# Editing a minibinder against CheD

The surface covered by the binder ran from a loop near the target's N-terminus, across neighbouring strands and loops, to a helix bearing tyrosine and leucine side chains. The target was the probable chemoreceptor glutamine deamidase CheD from Alphaproteobacteria, and the 63-residue minibinder met it with a four-stranded sheet. All structures and binding effects here were computed, not measured.

Target sequence: MRSVTVIQGDYATSCDSEVQMNTILGSCVAVCLYDRVAGVGGMNHYLLPGDTRTSNGTARYGVHLMELMINALLKNGARRSNFEAKLFGGAHVTVTGSFENIGDRNVRFGRDFLSREGIPIRGESVGGAAARRLRFIPTTGEVRQMLVPIQQAPPVTPAPPKPAAPAPDITLF

Starting binder: MEYTLEDILELAKKYKPFVHPEMIGGRPFIFLLFQLSEDRIMAVNLRLNEDGEIEIEVKEIER

Folding the sequences together gives this model.
Amino acid sequence: MRSVTVIQGDYATSCDSEVQMNTILGSCVAVCLYDRVAGVGGMNHYLLPGDTRTSNGTARYGVHLMELMINALLKNGARRSNFEAKLFGGAHVTVTGSFENIGDRNVRFGRDFLSREGIPIRGESVGGAAARRLRFIPTTGEVRQMLVPIQQAPPVTPAPPKPAAPAPDITLF
Amino acid sequence: MEYTLEDILELAKKYKPFVHPEMIGGRPFIFLLFQLSEDRIMAVNLRLNEDGEIEIEVKEIER
């Protein structure tokens, strides 16, 4: 499998069964969008700005990122009627009082966009206190998720080598 | 296109970017979103690597 990293502000698409897409999410959201019939999919990774008083630019940015990925998928042979989605991220990495958490806003945008486009959501893992590492297979729609602590103790004196470590916690969607 | 930290700082003087810092896996990340024009947005990802150096990744989004 060849690994493609999708960072904030980017998207990737592929119809290559040898490709997996990966990302790490704090308060940001990734949408995994795929057509299993055509064997093509994409992942984006977005963060919406926090200032709702200028929210027209914010909404336009989010819509633009989604449309870029959708259009690329259609050019690669996807059909809108076959789209399915999975939605991840929006962790609560900062608490700033009574205003809507930025993670929750990112999730709501993704859900609202997919709903308006008529795209069913087949899996979600959103919110919570932990960051997420994802691996997405664009040709099948399979996602593997591993929770990552928001804060990790700095490395100290290395422990002695152990026998094979247990597998990390992985949730499939 | 390759950007330096000085390039990003100069852009921040001209534009008022949205700035969002967070910790992921004990590592600091800083995300900046610049509205460069009506049709151009620049997403900047700053990350501190294991060597203590700042890595800069930029995605320009254009209509």
């Amino acid at each position: 499998m060849r690994s493609v990293t999708v960072i904030q502000g980017d998207y990737a698409t592929s119809c290559d069964s040898e490709v997996q897409m990966n990302t790490i999410l704090g308060s940001c959201v990734a949408v995994c969008l795929y057509d299993r019939v055509a064997g093509v999919g994409g992942m984006n990774h977005y963060l919406l700005p926090g200032d709702t008083r200028t929210s027209n630019g914010t909404a336009r940015y989010g819509v633009h990122l989604m449309e870029l990925m959708i259009n690329a998928l259609l050019k690669n042979g996807a059909r809108r009627s076959n789209f399915e989605a999975k939605l991840f991220g929006g962790a609560h990495v900062t608490v700033t009082g009574s205003f809507e958490n930025i993670g929750d806003r990112n999730v709501r945008f993704g859900r609202d966009f997919l709903s308006r486009e008529g795209i069913p959501i087949r899996g979600e893992s959103v919110g919570g206190a932990a960051a997420r590492r994802l691996r997405f297979i664009p040709t099948t729609g399979e996602v593997r998720q591993m929770l990552v602590p928001i804060q990790q103790a700095p490395p100290v004196t290395p422990a002695p080598p152990k026998p094979a470590a247990p597998a990390p916690d992985i949730t499939l969607f | 296109m390759e950007y330096t930290l000085e390039d990003i700082l100069e852009l921040a003087k001209k534009y008022k970017p949205f700035v969002h810092p967070e910790m992921i896996g004990g590592r600091p990340f800083i995300f900046l979103l610049f509205q460069l024009s009506e049709d151009r947005i620049m997403a900047v990802n700053l990350r501190l690597n294991e060597d203590g150096e700042i890595e800069i990744e930029v995605k320009e989004i254009e209509r």

Each round edited the incumbent, the best design up to that point. Edited positions always belong to the binder.

## Round 1: N to E at position 45, K to Y at position 59

Binder N45 had hydrogen-bonded to target Q8, including its backbone. Binder K59 had lain against target I7, G9 and D10, forming a salt bridge with D10. The double variant was predicted to bind far more loosely than the incumbent. It had no reliable pose, plausibly because both polar anchors were disrupted.

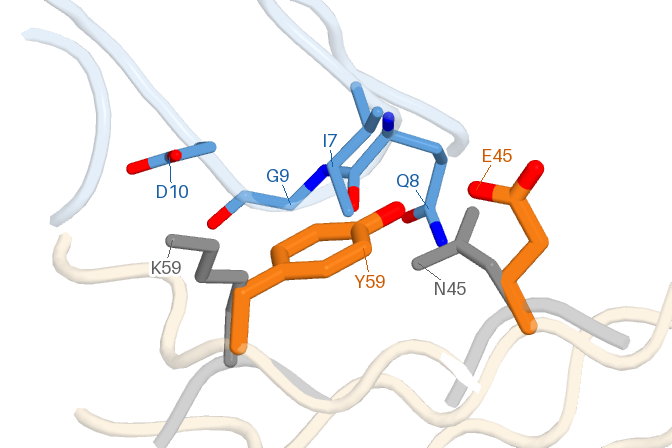
The edits at 45 and 59, overlaid on the earlier design's pose near target I7, Q8, G9 and D10, with old side chains gray, new ones orange and target residues blue. Here and below, any dashes link polar atoms that lie close in one sampled model; some don't hold up in repeat predictions, and the text doesn't count them.

## Round 2: I to M at position 41, E to N at position 57

Binder I41 had rested on target Y61, and binder E57 on target I7. With both edits in place, the binder underperformed the incumbent in prediction. Its placement was uncertain, and neither edit could be blamed alone.

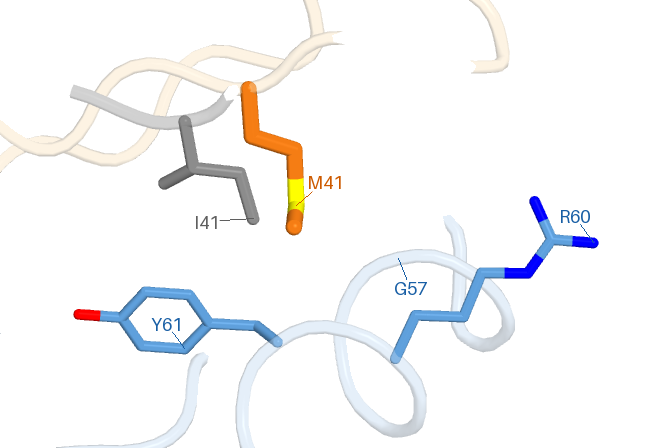
I to M at position 41, near target G57, R60 and Y61.

## Round 3: F to E at position 18, M to E at position 23

Binder F18 had packed against target L47, P49, G50 and I102, while binder M23 only grazed target I150. The variant's computed affinity was lower than the incumbent's. No dependable pose emerged. A carboxylate probably suited the greasy patch around position 18 poorly, though that edit was not isolated.

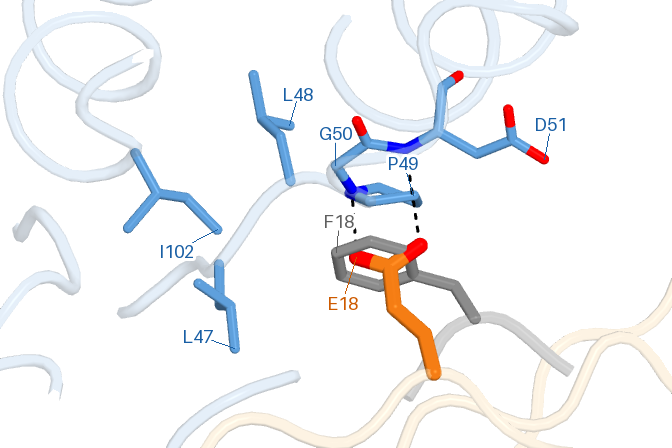
F to E at position 18, near target L47, P49, G50 and I102.

## Round 4: I to L at position 41

This edit changed only the residue resting on target Y61. The result was a much looser predicted binder than the incumbent, with no settled pose. Leucine matches isoleucine in size but lacks its β-branch, which may have supported the strand or the fit against the ring.

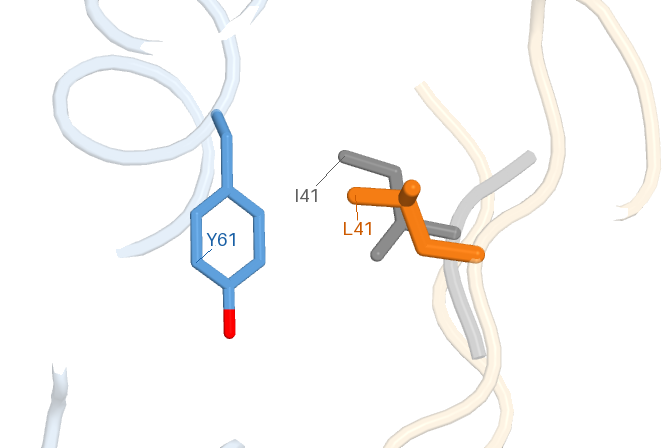
I to L at position 41, beside target Y61.

## Round 5: N to E at position 45

Here the asparagine bonded to target Q8 was replaced on its own. With glutamate in place, the modelled binder underperformed the incumbent and could not be placed reliably. Glutamate is longer and lacks the amide's hydrogen-bond donor. The larger loss in round 1 suggested that replacing binder K59 had carried its own cost.

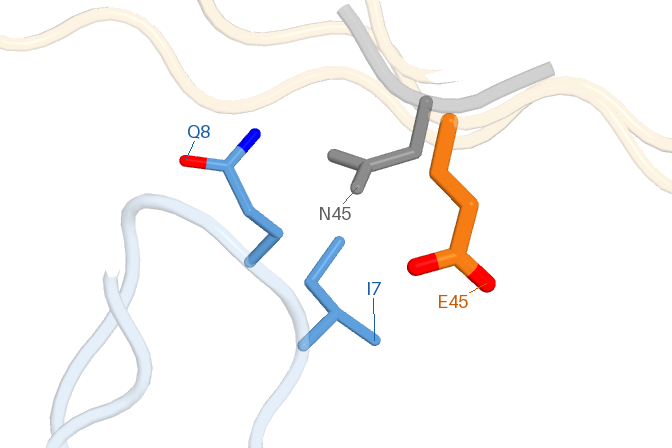
N to E at position 45, near target I7 and Q8.

## Round 6: G to W at position 26, A to H at position 43

Binder G26 had shared a backbone hydrogen bond with target I150, and binder A43 had brushed target Q8 and G9. Predicted affinity fell below the incumbent's.

The tryptophan reached target P154, while the histidine hydrogen-bonded to target Q8 and Y61 and touched G9. However, the binder loop lost its backbone bonds to target P149 and I150, and binder K59 left target I7 and G9. The new contacts apparently did not repay those losses.

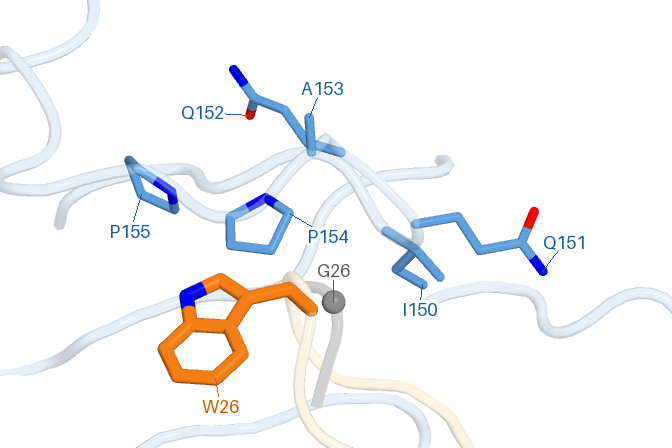
G to W at position 26, along target I150 to P155.

## Round 7: F to W at position 18, K to L at position 59

Binder F18 had covered the patch around target P49, and binder K59 had paired with target D10. This variant was predicted to be a far looser binder than the incumbent, and its pose was unresolved. Leucine cannot form the salt bridge and tryptophan may have crowded the patch, but their effects were inseparable.

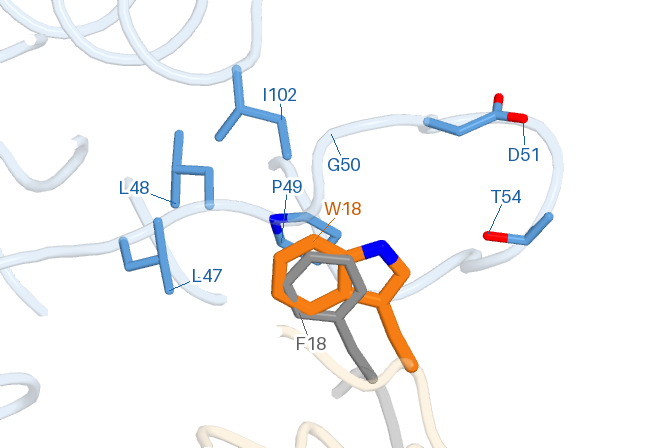
F to W at position 18, near target L47, P49, G50 and I102.

## Round 8: N to G at position 45

This edit removed the side chain bonded to target Q8. With glycine in place, the binder fell far short of the incumbent in prediction. No trustworthy pose remained. Both replacements at 45 pointed to a need for the amide, and glycine may also have loosened the strand.

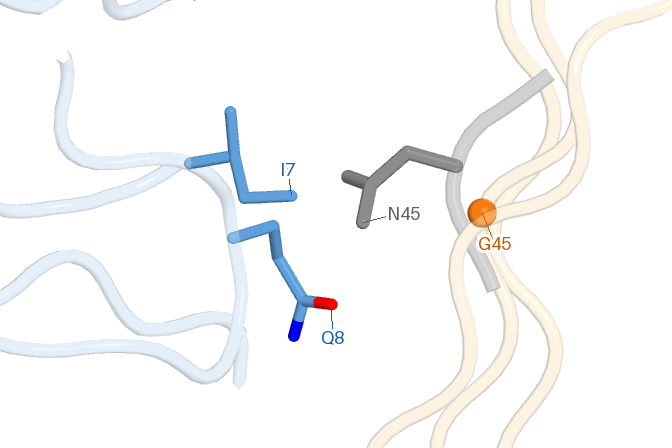
N to G at position 45, near target I7 and Q8.

## Round 9: F to Y at position 31, I to L at position 61

Binder F31 had contacted target Q8, C28 and L47, and binder I61 had met target Y61 and L65. Computed affinity rose, and the variant became the incumbent.

Both new residues kept the same partners. Elsewhere, binder H20 gained contact with target T94, binder E22 with target G26, and binder I24 with target A131. The sheet may have seated more closely, though the contacts did not reveal which edit was responsible.

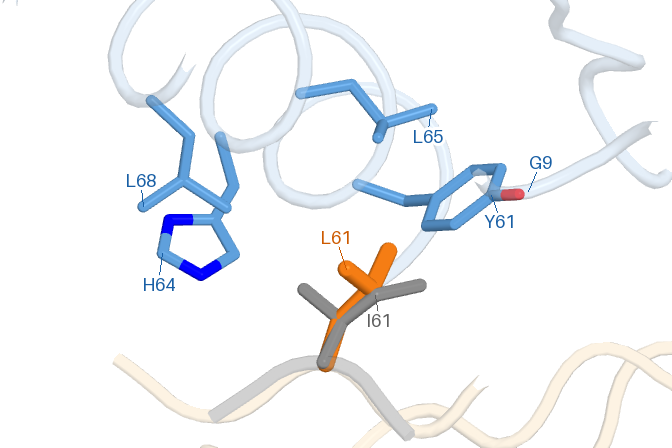
I to L at position 61, near target Y61, H64, L65 and L68.

## Round 10: L to F at position 33

Binder L33 had lain against target P49 and Y61. The variant was predicted to bind about as tightly as the incumbent and was not kept. The ring added target L47, and binder L61 reached target H64. Binder F18 lost target L47, however, and round 9's contacts with target T94 and A131 disappeared, so gains and losses probably cancelled.

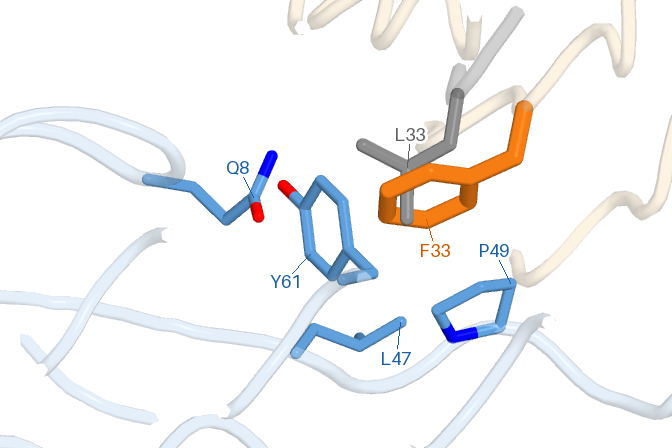
L to F at position 33, near target L47, P49 and Y61.

## Round 11: M to Q at position 23

Binder M23 had no lasting target contact in the incumbent. With glutamine in place, the modelled binder roughly matched the incumbent, which stayed. The new side chain only skimmed target V93, suggesting a peripheral position.

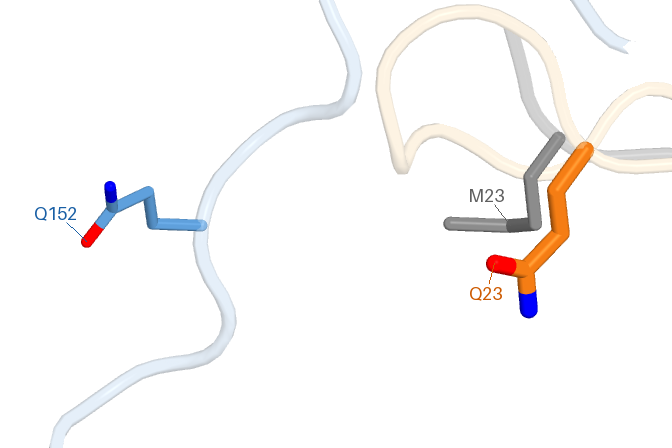
M to Q at position 23, near target Q152.

## Round 12: L to F at position 33, A to N at position 43

Binder L33 had contacted target P49 and Y61, while binder A43 lightly touched target Q8, G9 and Y61. Predicted affinity was higher than the incumbent's, and both edits were carried forward.

Binder F33 kept the leucine's partners and N43 hydrogen-bonded to target Y61, although binder F18 lost target L47. Since F33 alone had been neutral, the asparagine probably supplied the gain, perhaps with the ring's help.

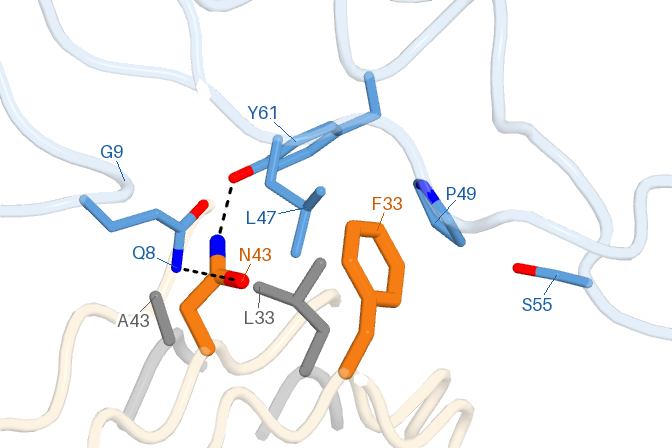
The edits at 33 and 43, near target Q8, G9, P49 and Y61.

## Round 13: I to M at position 24, F to L at position 29

Binder I24 had packed on target I24, G26 and A131 and made a backbone hydrogen bond to I150. Binder F29 had also touched target I24. The resulting binder was predicted to be much looser than the incumbent.

The methionine lost target A131 and the backbone bond, and the leucine had no stable contact. Hydrogen bonds from binder G25 to target P149 and binder N43 to target Y61 also vanished. This corner seemed to need a particular shape as well as hydrophobicity.

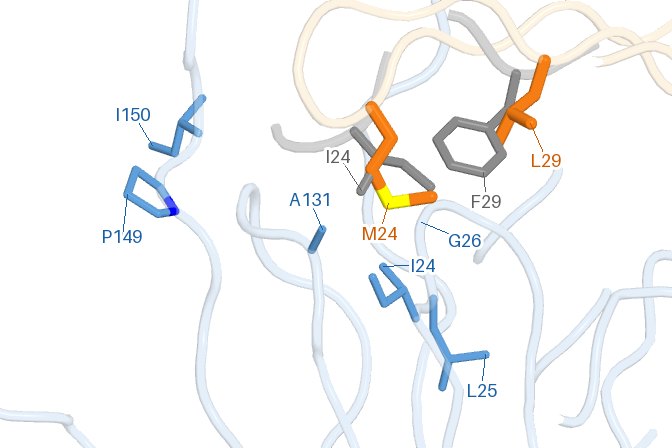
The edits at 24 and 29, near target I24, G26, A131 and I150.

## Round 14: E to N at position 22, N to Y at position 43

Binder E22 had hydrogen-bonded to target S27, including its backbone, and touched G26 and V93. Binder N43 had bonded to target Y61. With these edits, the binder fell well behind the incumbent in prediction and had no credible pose. Asparagine may have been too short at 22, tyrosine too bulky at 43, or both.

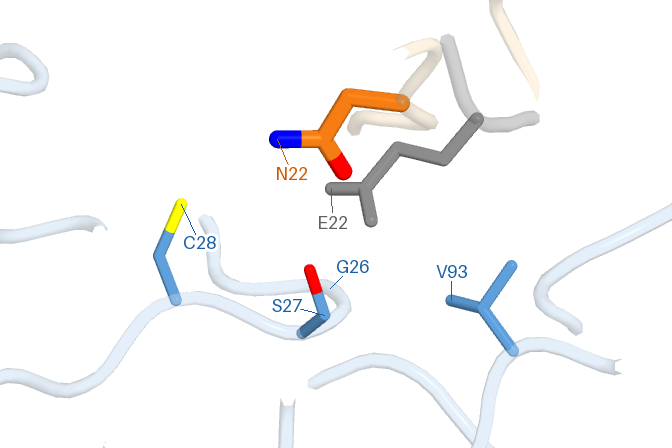
E to N at position 22, overlaid on the earlier design's pose near target G26, S27, C28 and V93.

## Round 15: L to I at position 61

Binder L61, which lay against target Y61 and L65, reverted to the starting residue. Computed affinity was about the same, so leucine stayed. Isoleucine kept both contacts, hinting that round 9's gain owed more to binder Y31.

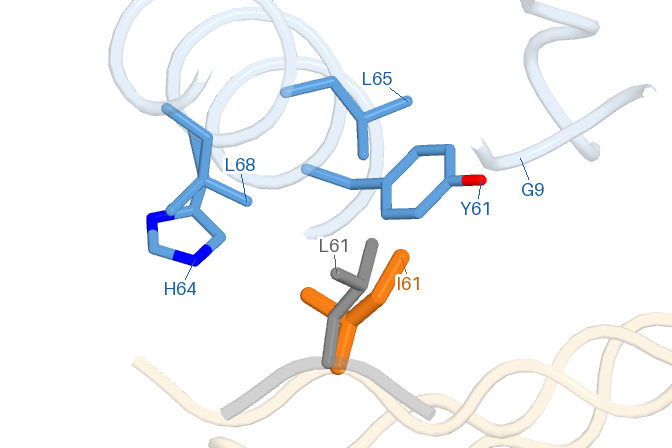
L to I at position 61, near target Y61, H64, L65 and L68.

## Round 16: R to W at position 63

Binder R63 had touched target H64 and R60, despite sharing the latter's charge. The variant was about as tight a predicted binder as the incumbent and was not adopted. Tryptophan removed the like-charge pairing and added target Y61, and the contacts did not explain why this brought no benefit.

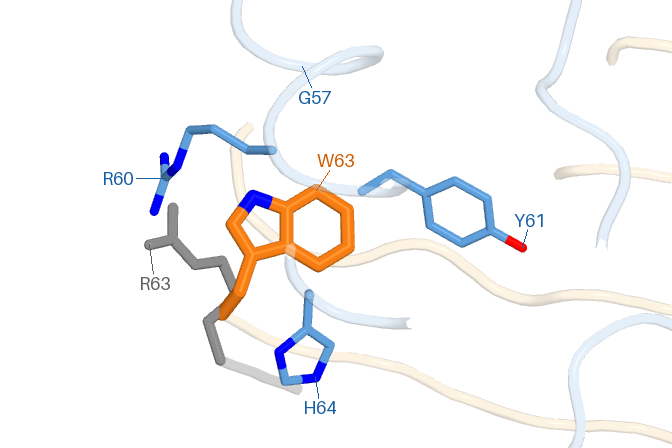
R to W at position 63, near target R60, Y61 and H64.

## Round 17: E to I at position 38

Binder E38 had made a backbone hydrogen bond to target R60. With isoleucine in place, the binder roughly matched the incumbent in prediction, and the edit was dropped. Isoleucine made no persistent contact, binder R63 left target R60, and binder L61 gained target L68. The loop's bond appeared dispensable.

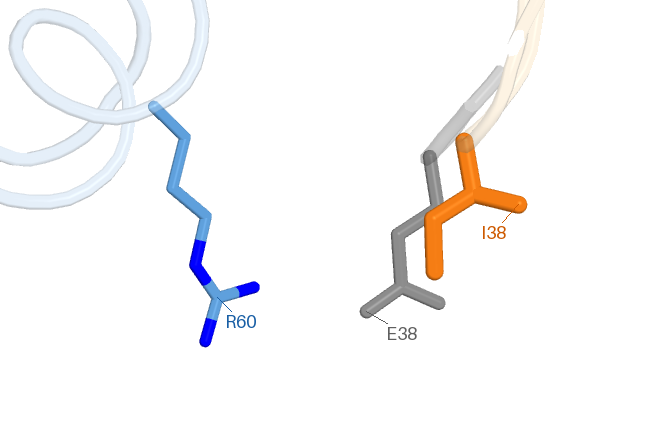
E to I at position 38, near target R60.

## Round 18: N to T at position 43, L to V at position 61

Binder N43 had hydrogen-bonded to target Y61, and binder L61 had packed on target Y61 and L65. Modelled affinity was essentially unchanged, and the incumbent stood. Threonine only grazed target Q8, G9 and Y61, while valine exchanged target L65 for H64. The hydrogen bond at 43 was therefore apparently not essential in this pairing.

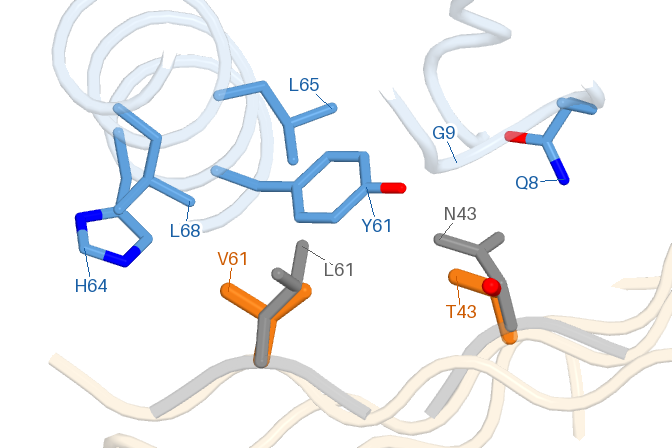
The edits at 43 and 61, near target Q8, Y61, H64 and L65.

## Round 19: I to V at position 41

Binder I41 still rested on target Y61. The edit gave a tighter predicted binder than the incumbent and was kept. Valine preserved that contact with a smaller, still β-branched side chain. Together with the losses in the leucine and methionine variants, this suggested a snug site favouring a compact, branched residue.

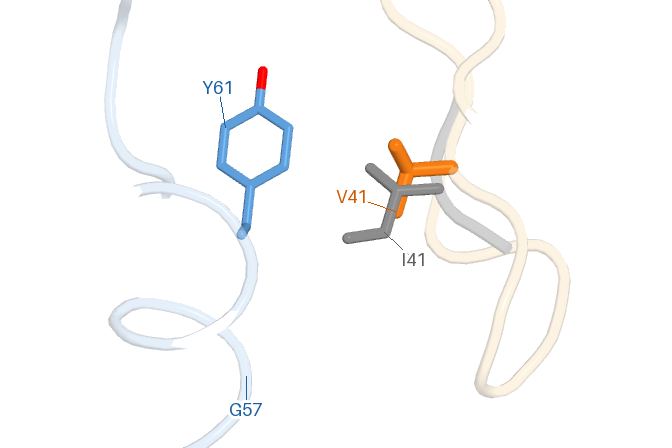
I to V at position 41, near target G57 and Y61.

## The resulting design

The best design came from round 19 and differed from the start by Y31, F33, V41, N43 and L61. It was predicted to bind far better than the starting binder, with a confidently modelled interface.

Final binder: MEYTLEDILELAKKYKPFVHPEMIGGRPFIYLFFQLSEDRVMNVNLRLNEDGEIEIEVKELER

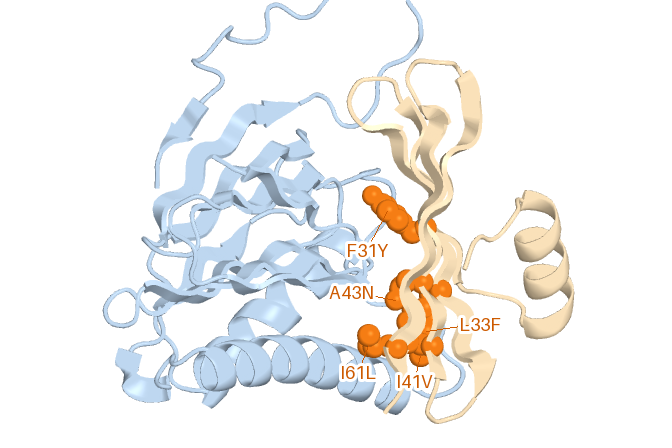
The final complex, with the target pale blue, the binder pale orange and side chains that differ from the start as orange spheres.

## What this target wants

The predictions favoured a polar face toward the target's N-terminal loop: asparagine at binder position 45 for target Q8, lysine at 59 for target D10, and a small polar residue at 43, where asparagine bonded to target Q8 and Y61. Around target Y61, they favoured valine at binder position 41, accepted leucine or phenylalanine at 33, and tolerated several branched aliphatic residues at 61.

Across the rest of the sheet, the preferred design had F18 on target P49 and I102, H20 and E22 bonded to target S27, and Y31 against target Q8, C28 and L47. Binder I24 and F29 covered target I24, beside a glycine-rich turn that made backbone bonds to target P149 and I150. Support for most of these came from paired edits, and H20 was never varied.

The predictions argued most directly against replacing binder N45 or putting leucine at 41. Variants that removed K59, altered F18 or E22, reshaped 24 and 29, or added bulk at 26 and 43 also lost predicted affinity. The single edits tried at binder positions 23, 38 and 63 made little difference.